Tuning a minibinder against a DUF3467 protein

The target is a DUF3467 domain-containing protein from Gammaproteobacteria, and the binder is a 72-residue minibinder.

Target sequence: MNNENQNMANDQMVVDGMQVYVPTSQKAAAFSNSAYTQFGPEEFGIDFLNLGGVSSSVVARVVLTPSHMKRLANLLSAKVEEYEETFGEIPENIKPLK

Starting binder: DILEFTEYGMDVEVSRVSDKEANLEFSLKNSKGRPGHFISDLEIDEDDSEEEILEKVKKLVKEVYEYIKLVN

The site centers on the target strand from N33 to F39, which pairs with the binder's fourth strand through backbone hydrogen bonds. The binder's helix lies against target Y36, D47, L49, L51, S56, V58 and R61, while its second strand meets the target loop at E92 to I94. All structures and binding changes here are computed predictions, not observations. Each candidate is built on and compared with the best design so far, the incumbent, and only an improvement is carried forward. Mutations always refer to the binder.

Per the model, binding after F38Y/V64Q/Y67L stays about level with the starting design. On the fourth strand, Y38 keeps the phenylalanine's packing against target S34, Y36 and L49, but not A35 or L51. On the helix, Q64 reaches target L51 and hydrogen bonds to S56, while L67 gives up the tyrosine's hydrogen bonds to target D47 and R61 and most of its packing. Gains and losses may be canceling.

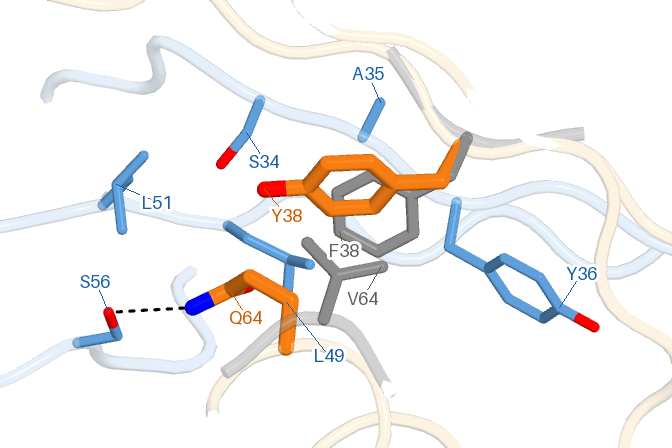
F38Y and V64Q near target S34 to Y36, L49, L51 and S56, with old side chains gray, new ones orange and target residues blue. The close-ups each come from a single predicted structure, whose polar contacts are dashed; the text goes by what most predictions agree on, which may be fewer bonds.

Scoring D41L suggests essentially unchanged binding. Leucine at this fourth-strand position packs against target N33 and makes the same backbone hydrogen bond as aspartate, so the charge seems dispensable.

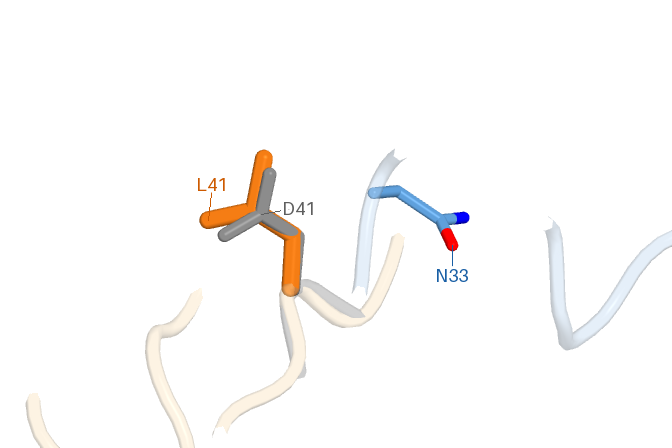
D41L beside target N33.

For this binder, D1S is predicted to help binding, and it gives a new incumbent. The N-terminal aspartate has no stable target contact, and serine only grazes target N93. Removing a negative charge near a loop containing target E92 could be useful, but the contacts explain little.

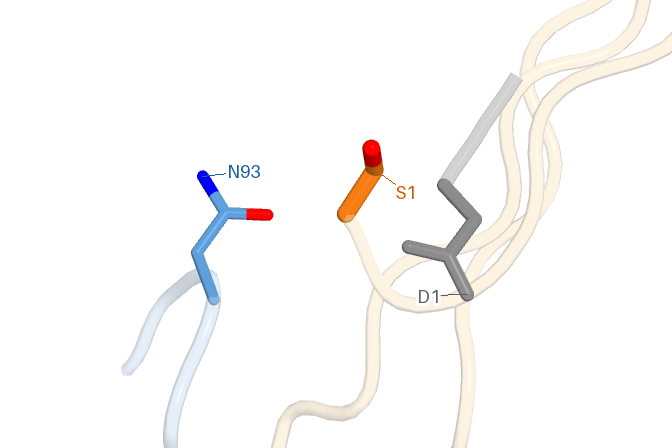
D1S near target N93, with the old binder overlaid on the new pose.

Modelled binding after P35F/D41E/E63Q drops below the incumbent's. F35 still pairs with and packs against target F39, E41 does likewise with target N33, and Q63 on the helix keeps the hydrogen bond to target S56. The contacts therefore don't account for the loss, and no one mutation can be blamed.

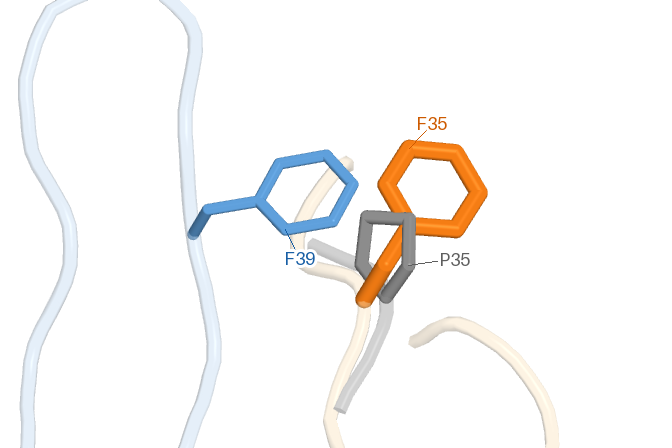
P35F beside target F39.

Scoring S15L/D19F suggests much poorer binding, and the model cannot place the binder with confidence. In the incumbent, S15 on the second strand only brushes target N93, and D19 sits in a loop without a lasting contact. Both small polar residues become larger hydrophobic ones, which might disturb the binder or its approach to the target loop.

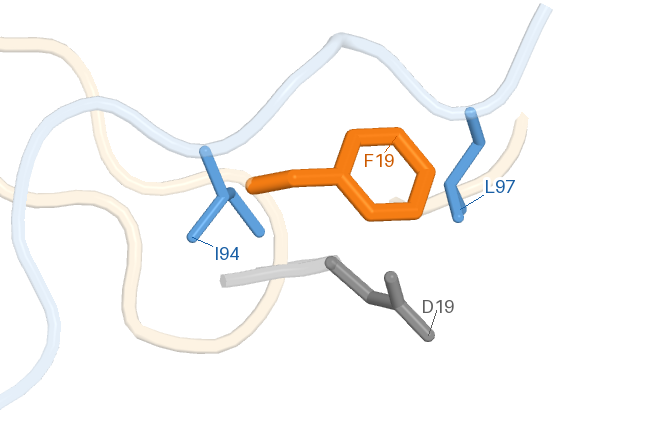
D19F near target I94 and L97, with the variant overlaid on the earlier design's pose.

N30L/R34Y is predicted to help binding, so this candidate takes over as incumbent. On the third strand, N30 makes no consistent contact, whereas L30 packs against target Q38. On the fourth, R34 trades a hydrogen bond to target Q38 and a salt bridge to E43 for tyrosine packing across target F39, G40 and P41. A flat ring plausibly suits that glycine and proline surface, and exposed salt bridges are often worth little, though the two mutations share the credit.

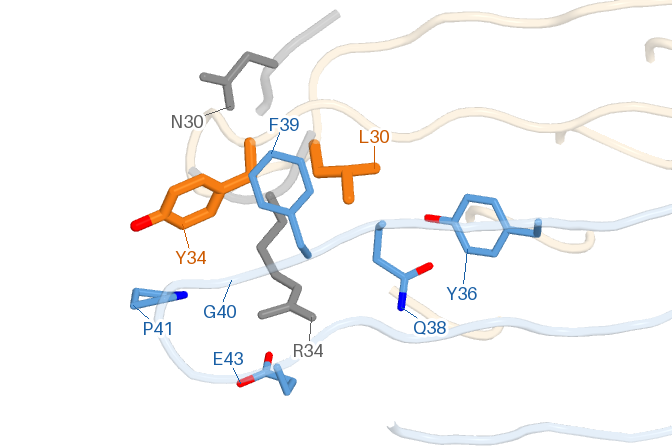
R34Y and N30L with target Y36, Q38 to P41 and E43.

Per the model, binding after Y34I/D41N/Y67M falls sharply, with no reliable bound pose. The candidate removes both the ring lying on target F39 to P41 and the helix tyrosine that hydrogen bonds to target D47 and R61. Losing both is a likelier cause than the conservative change opposite target N33, but that is an inference.

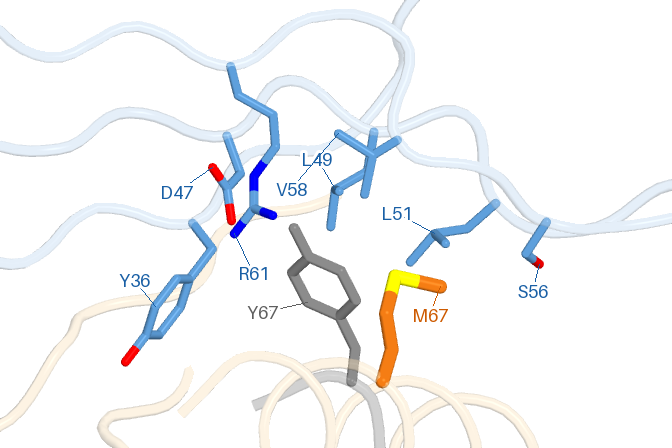
Y67M among target Y36, D47, L49, L51, S56, V58 and R61.

Scoring H37N/F38L suggests far weaker binding. N37 preserves the histidine's backbone hydrogen bond with target T37. However, F38 spans target S34, A35, Y36, L49 and L51, and the smaller leucine reaches only Y36. Binder L30, S40 and D41 also lose packing, so the fit along the paired strands seems looser in this candidate.

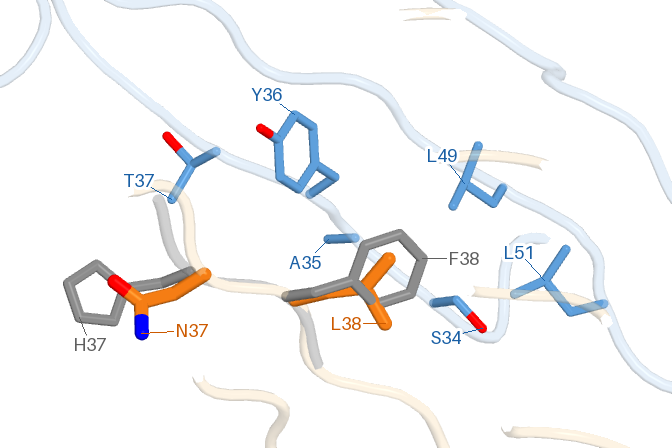
F38L and H37N with target S34 to T37, L49 and L51.

For this binder, L54M is predicted to be binding-neutral. Neither side chain at this helix position holds a contact with the target, and the hydrophobic character is preserved. A hydrogen bond appears between binder S15 and target N93 without an evident benefit.

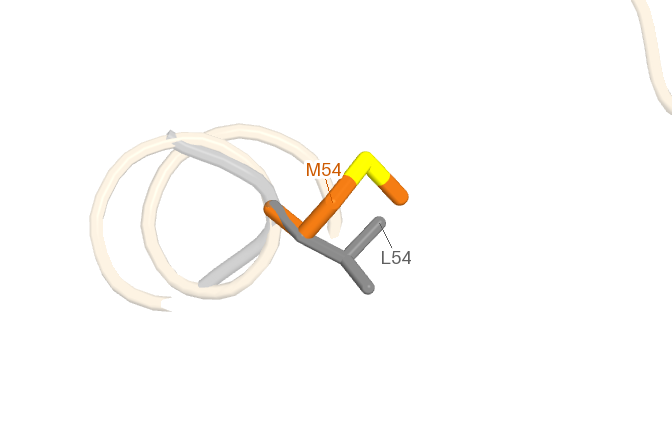
L54M, with no target residue close enough to draw.

Computed binding after F38M/I39M moves downward. M38 retains target A35, Y36 and L49 but misses S34 and L51. M39 keeps its backbone hydrogen bond with target A35 while losing the isoleucine's packing there. Flexible methionines may fill this surface less snugly than a ring and a strand-favoring, beta-branched residue.

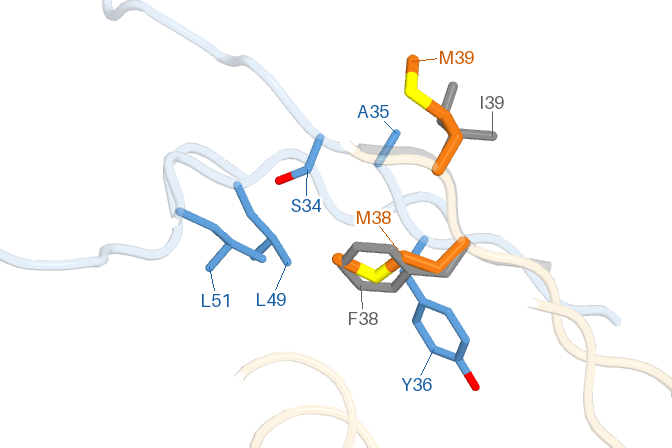
F38M and I39M against target S34 to Y36, L49 and L51.

Scoring V17R/L60I/I68V suggests a large loss of binding. On the second strand, R17 adds target P91 to the valine's contact with E92. On the helix, I60 still meets target L51 and V68 still meets target Y36, although binder L30 comes away from target Q38. Beta-branched residues can strain a helix, but these modest contact changes leave the size of the drop unexplained.

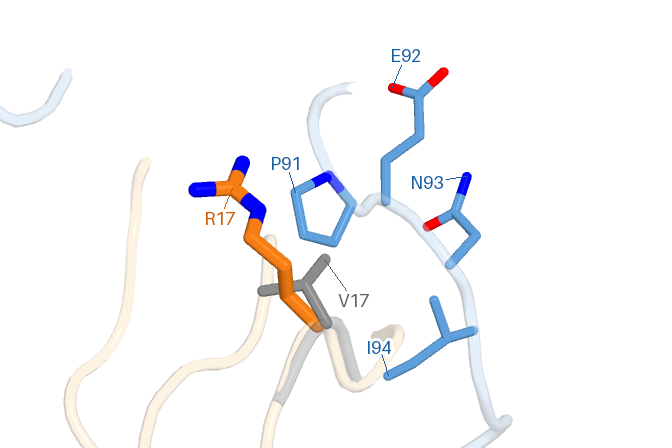
V17R beside target P91 to I94.

S15R/Y67F/I68N is predicted to hinder binding severely, and no trustworthy complex emerges. Phenylalanine lacks the hydroxyl that lets Y67 hydrogen bond to target D47 and R61, asparagine puts a polar group where I68 packs on target Y36, and arginine adds bulk near target N93. Any of these could contribute.

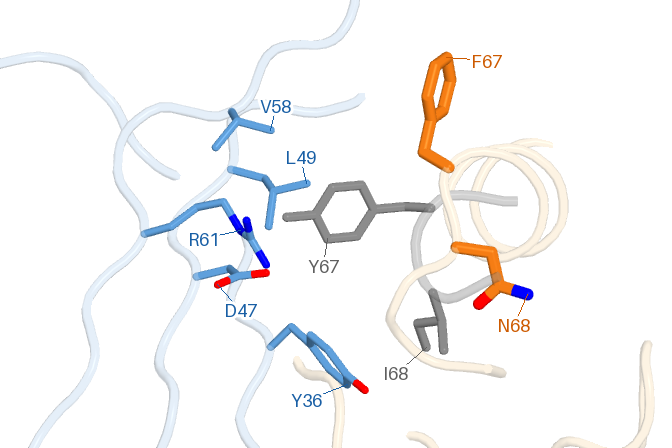
Y67F and I68N with target Y36, D47, L49, V58 and R61, with the variant overlaid on the earlier design's pose.

Per the model, binding after P35E/E63S lands far below the incumbent's. Proline packs against target F39, whereas glutamate only skims T37 to F39. Serine at 63 appears too short to keep the hydrogen bond to target S56. Binder F38 also loses target L49 and binder V71 loses target Y36, and new contacts with target L97 do not make up the difference.

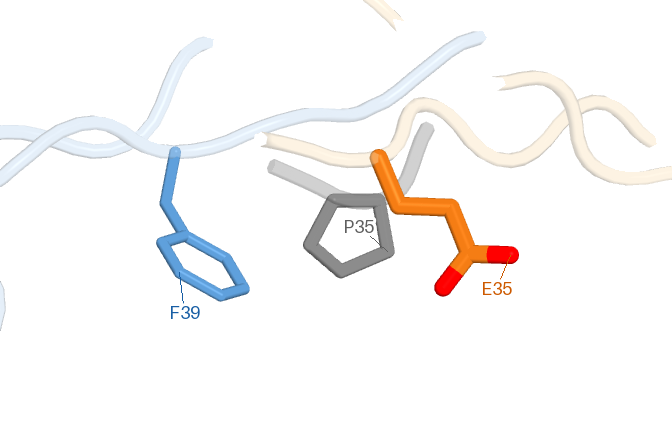
P35E beside target F39.

Scoring I68V suggests no real change in binding. Valine still packs against target Y36, so a slightly smaller hydrophobic residue seems sufficient. This also suggests that the V17R/L60I/I68V loss comes from the other mutations or from the combination.

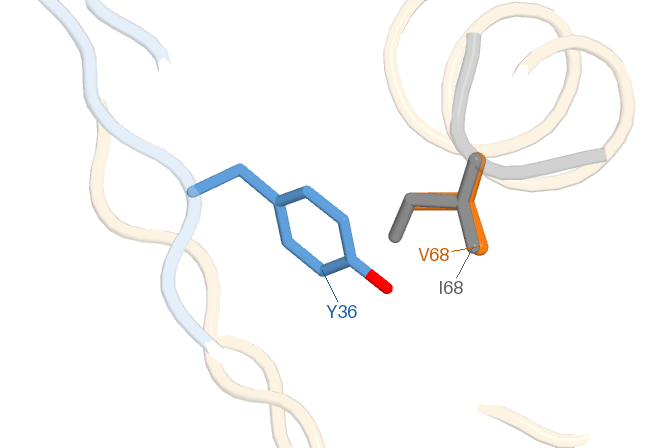
I68V against target Y36.

For this binder, F38H/I39F is predicted to hinder binding considerably. H38 hydrogen bonds to target S34 and the backbone of A35 but no longer packs on L49 or L51, while F39 keeps the pairing and packing with target A35. The new polar bonds may be poor compensation for uncovering those leucines. Binder R16 also ends up near target K95, putting like charges together.

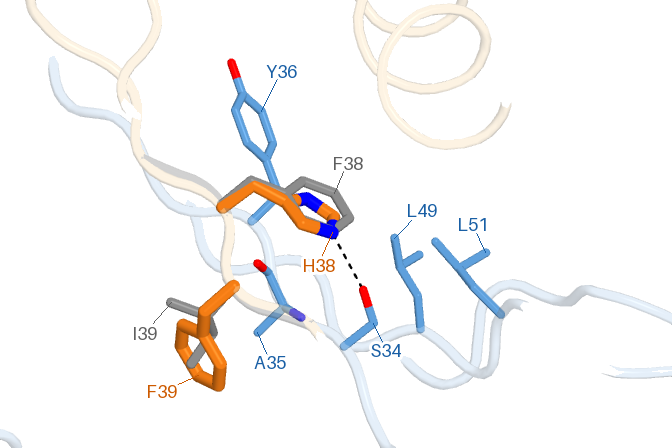
F38H and I39F with target S34 to Y36, L49 and L51.

Modelled binding after S40Q/D41T/I68L declines steeply. Q40 adds a hydrogen bond to the serine's packing on target S34, and T41 keeps its backbone bond with target N33 but loses the packing. L68 still touches target Y36, although binder V71 no longer packs there. The contacts give no clear cause, and an extra hydrogen bond evidently guarantees nothing.

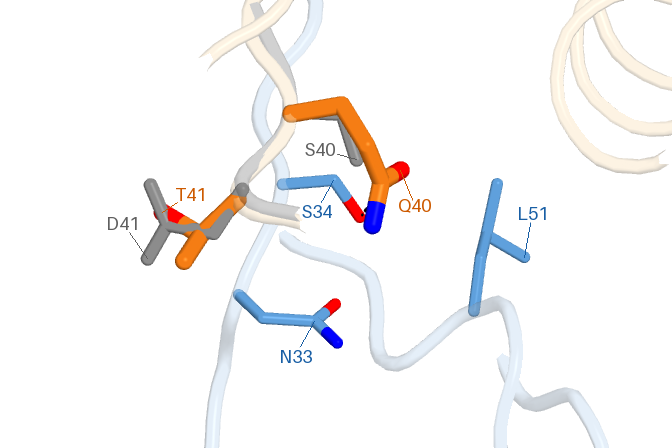
S40Q and D41T near target N33, S34 and L51.

Scoring H37N/F38L/N72D suggests better binding, making this the new incumbent. As before, N37 pairs with target T37 and L38 packs only on target Y36. At the C-terminus, D72 gives up the asparagine's hydrogen bond to target Y36. Elsewhere, binder E63 gains a hydrogen bond to the backbone of target G52, and binder S15 gains one to target N93.

H37N/F38L alone scores far worse on the same incumbent, so N72D makes the difference in this background. Since D72 has no stable target contact, the effect is presumably indirect, perhaps through charge or a shift in how the helix sits.

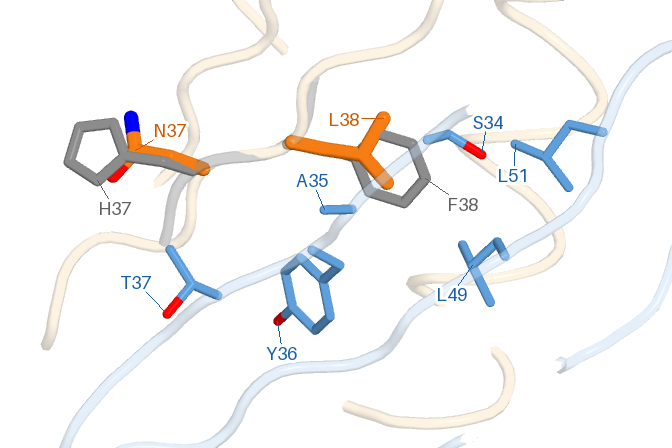
F38L and H37N against target S34 to T37, L49 and L51.

L30K/P35A/I39V is predicted to hinder binding greatly. Lysine loses the leucine's packing on target Q38, alanine loses the proline's on target F39, and valine keeps the backbone bond to target A35 without the isoleucine's packing. Stripping nonpolar contact from all these places along the target strand is a plausible cause.

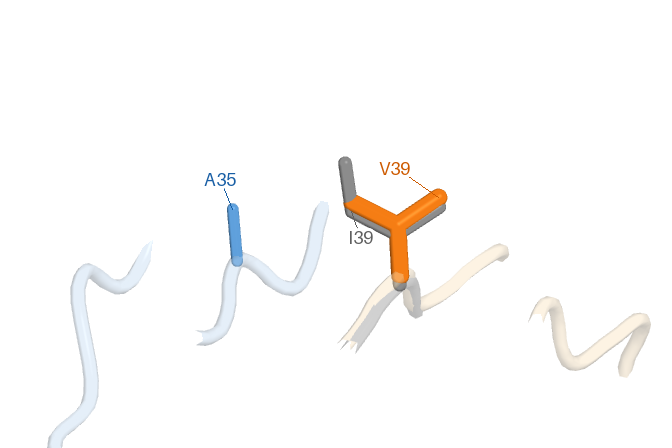
I39V beside target A35.

Per the model, binding after V71A moves sharply downward. In the incumbent, this valine near the helix end only lightly touches target Y36, D47 and R61, and alanine loses even that, while binder Y67 picks up packing on target Y36. The drop is more than such light contacts would suggest, so valine may also help position the helix.

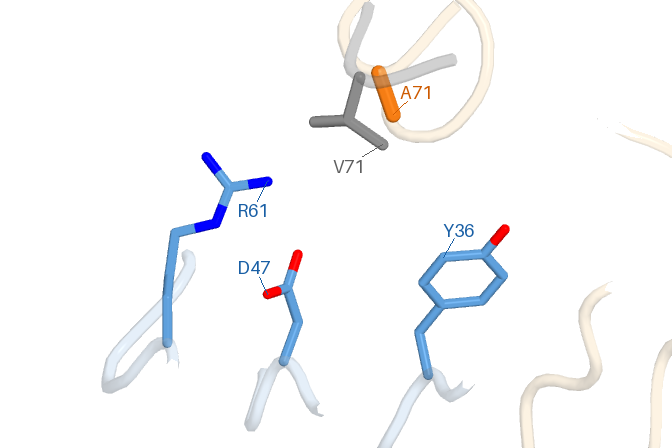
V71A near target Y36, D47 and R61.

The best design overall carries D1S/N30L/R34Y/H37N/F38L/N72D. It is predicted to bind far better than the start, with a confidently modelled interface.

Final binder: SILEFTEYGMDVEVSRVSDKEANLEFSLKLSKGYPGNLISDLEIDEDDSEEEILEKVKKLVKEVYEYIKLVD

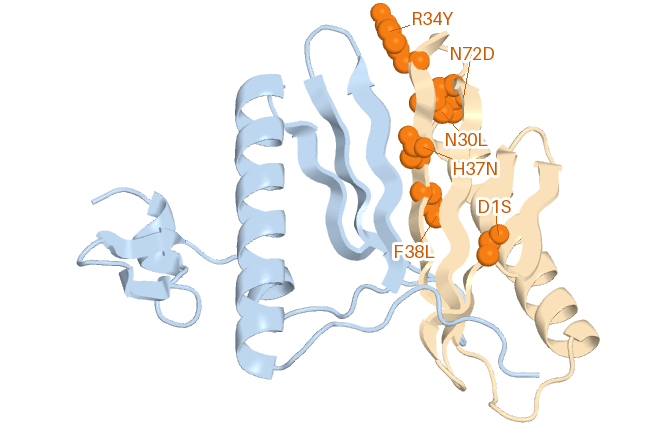
The final complex, with the target pale blue, the binder pale orange and side chains that differ from the start as orange spheres.

For this target, the predictions favor a binder strand whose backbone pairs with target N33, A35 and T37, here through binder positions 41, 39 and 37, with nonpolar packing along it. That means isoleucine at 39 against target A35, proline at 35 against target F39, and the combination of leucine at 30 on target Q38 with tyrosine at 34 over target F39 to P41. Position 38 favors a hydrophobic side chain against target Y36, although leucine comes out ahead only when N72D accompanies it. In the final model, binder K32 supplies a salt bridge to target E43.

On the helix, the favored design keeps L60 against target L51, E63 within hydrogen-bonding reach of target G52 and S56, and Y67 across target D47, L49 and V58, though one candidate with leucine at 67 holds level. It has a hydrophobic residue at 68, where isoleucine or valine serves, and valine rather than alanine at 71. On the second strand, S15, the R16 backbone and V17 hold the target loop from P91 to I94.

The predictions argue against shrinking V71 and, less firmly because those mutations come in groups, against bulky residues at 15 or trading nonpolar packing along the paired strands for polar contacts. They also favor judging mutations in context, since the same pair can lose alone and win with a change at the far end of the helix.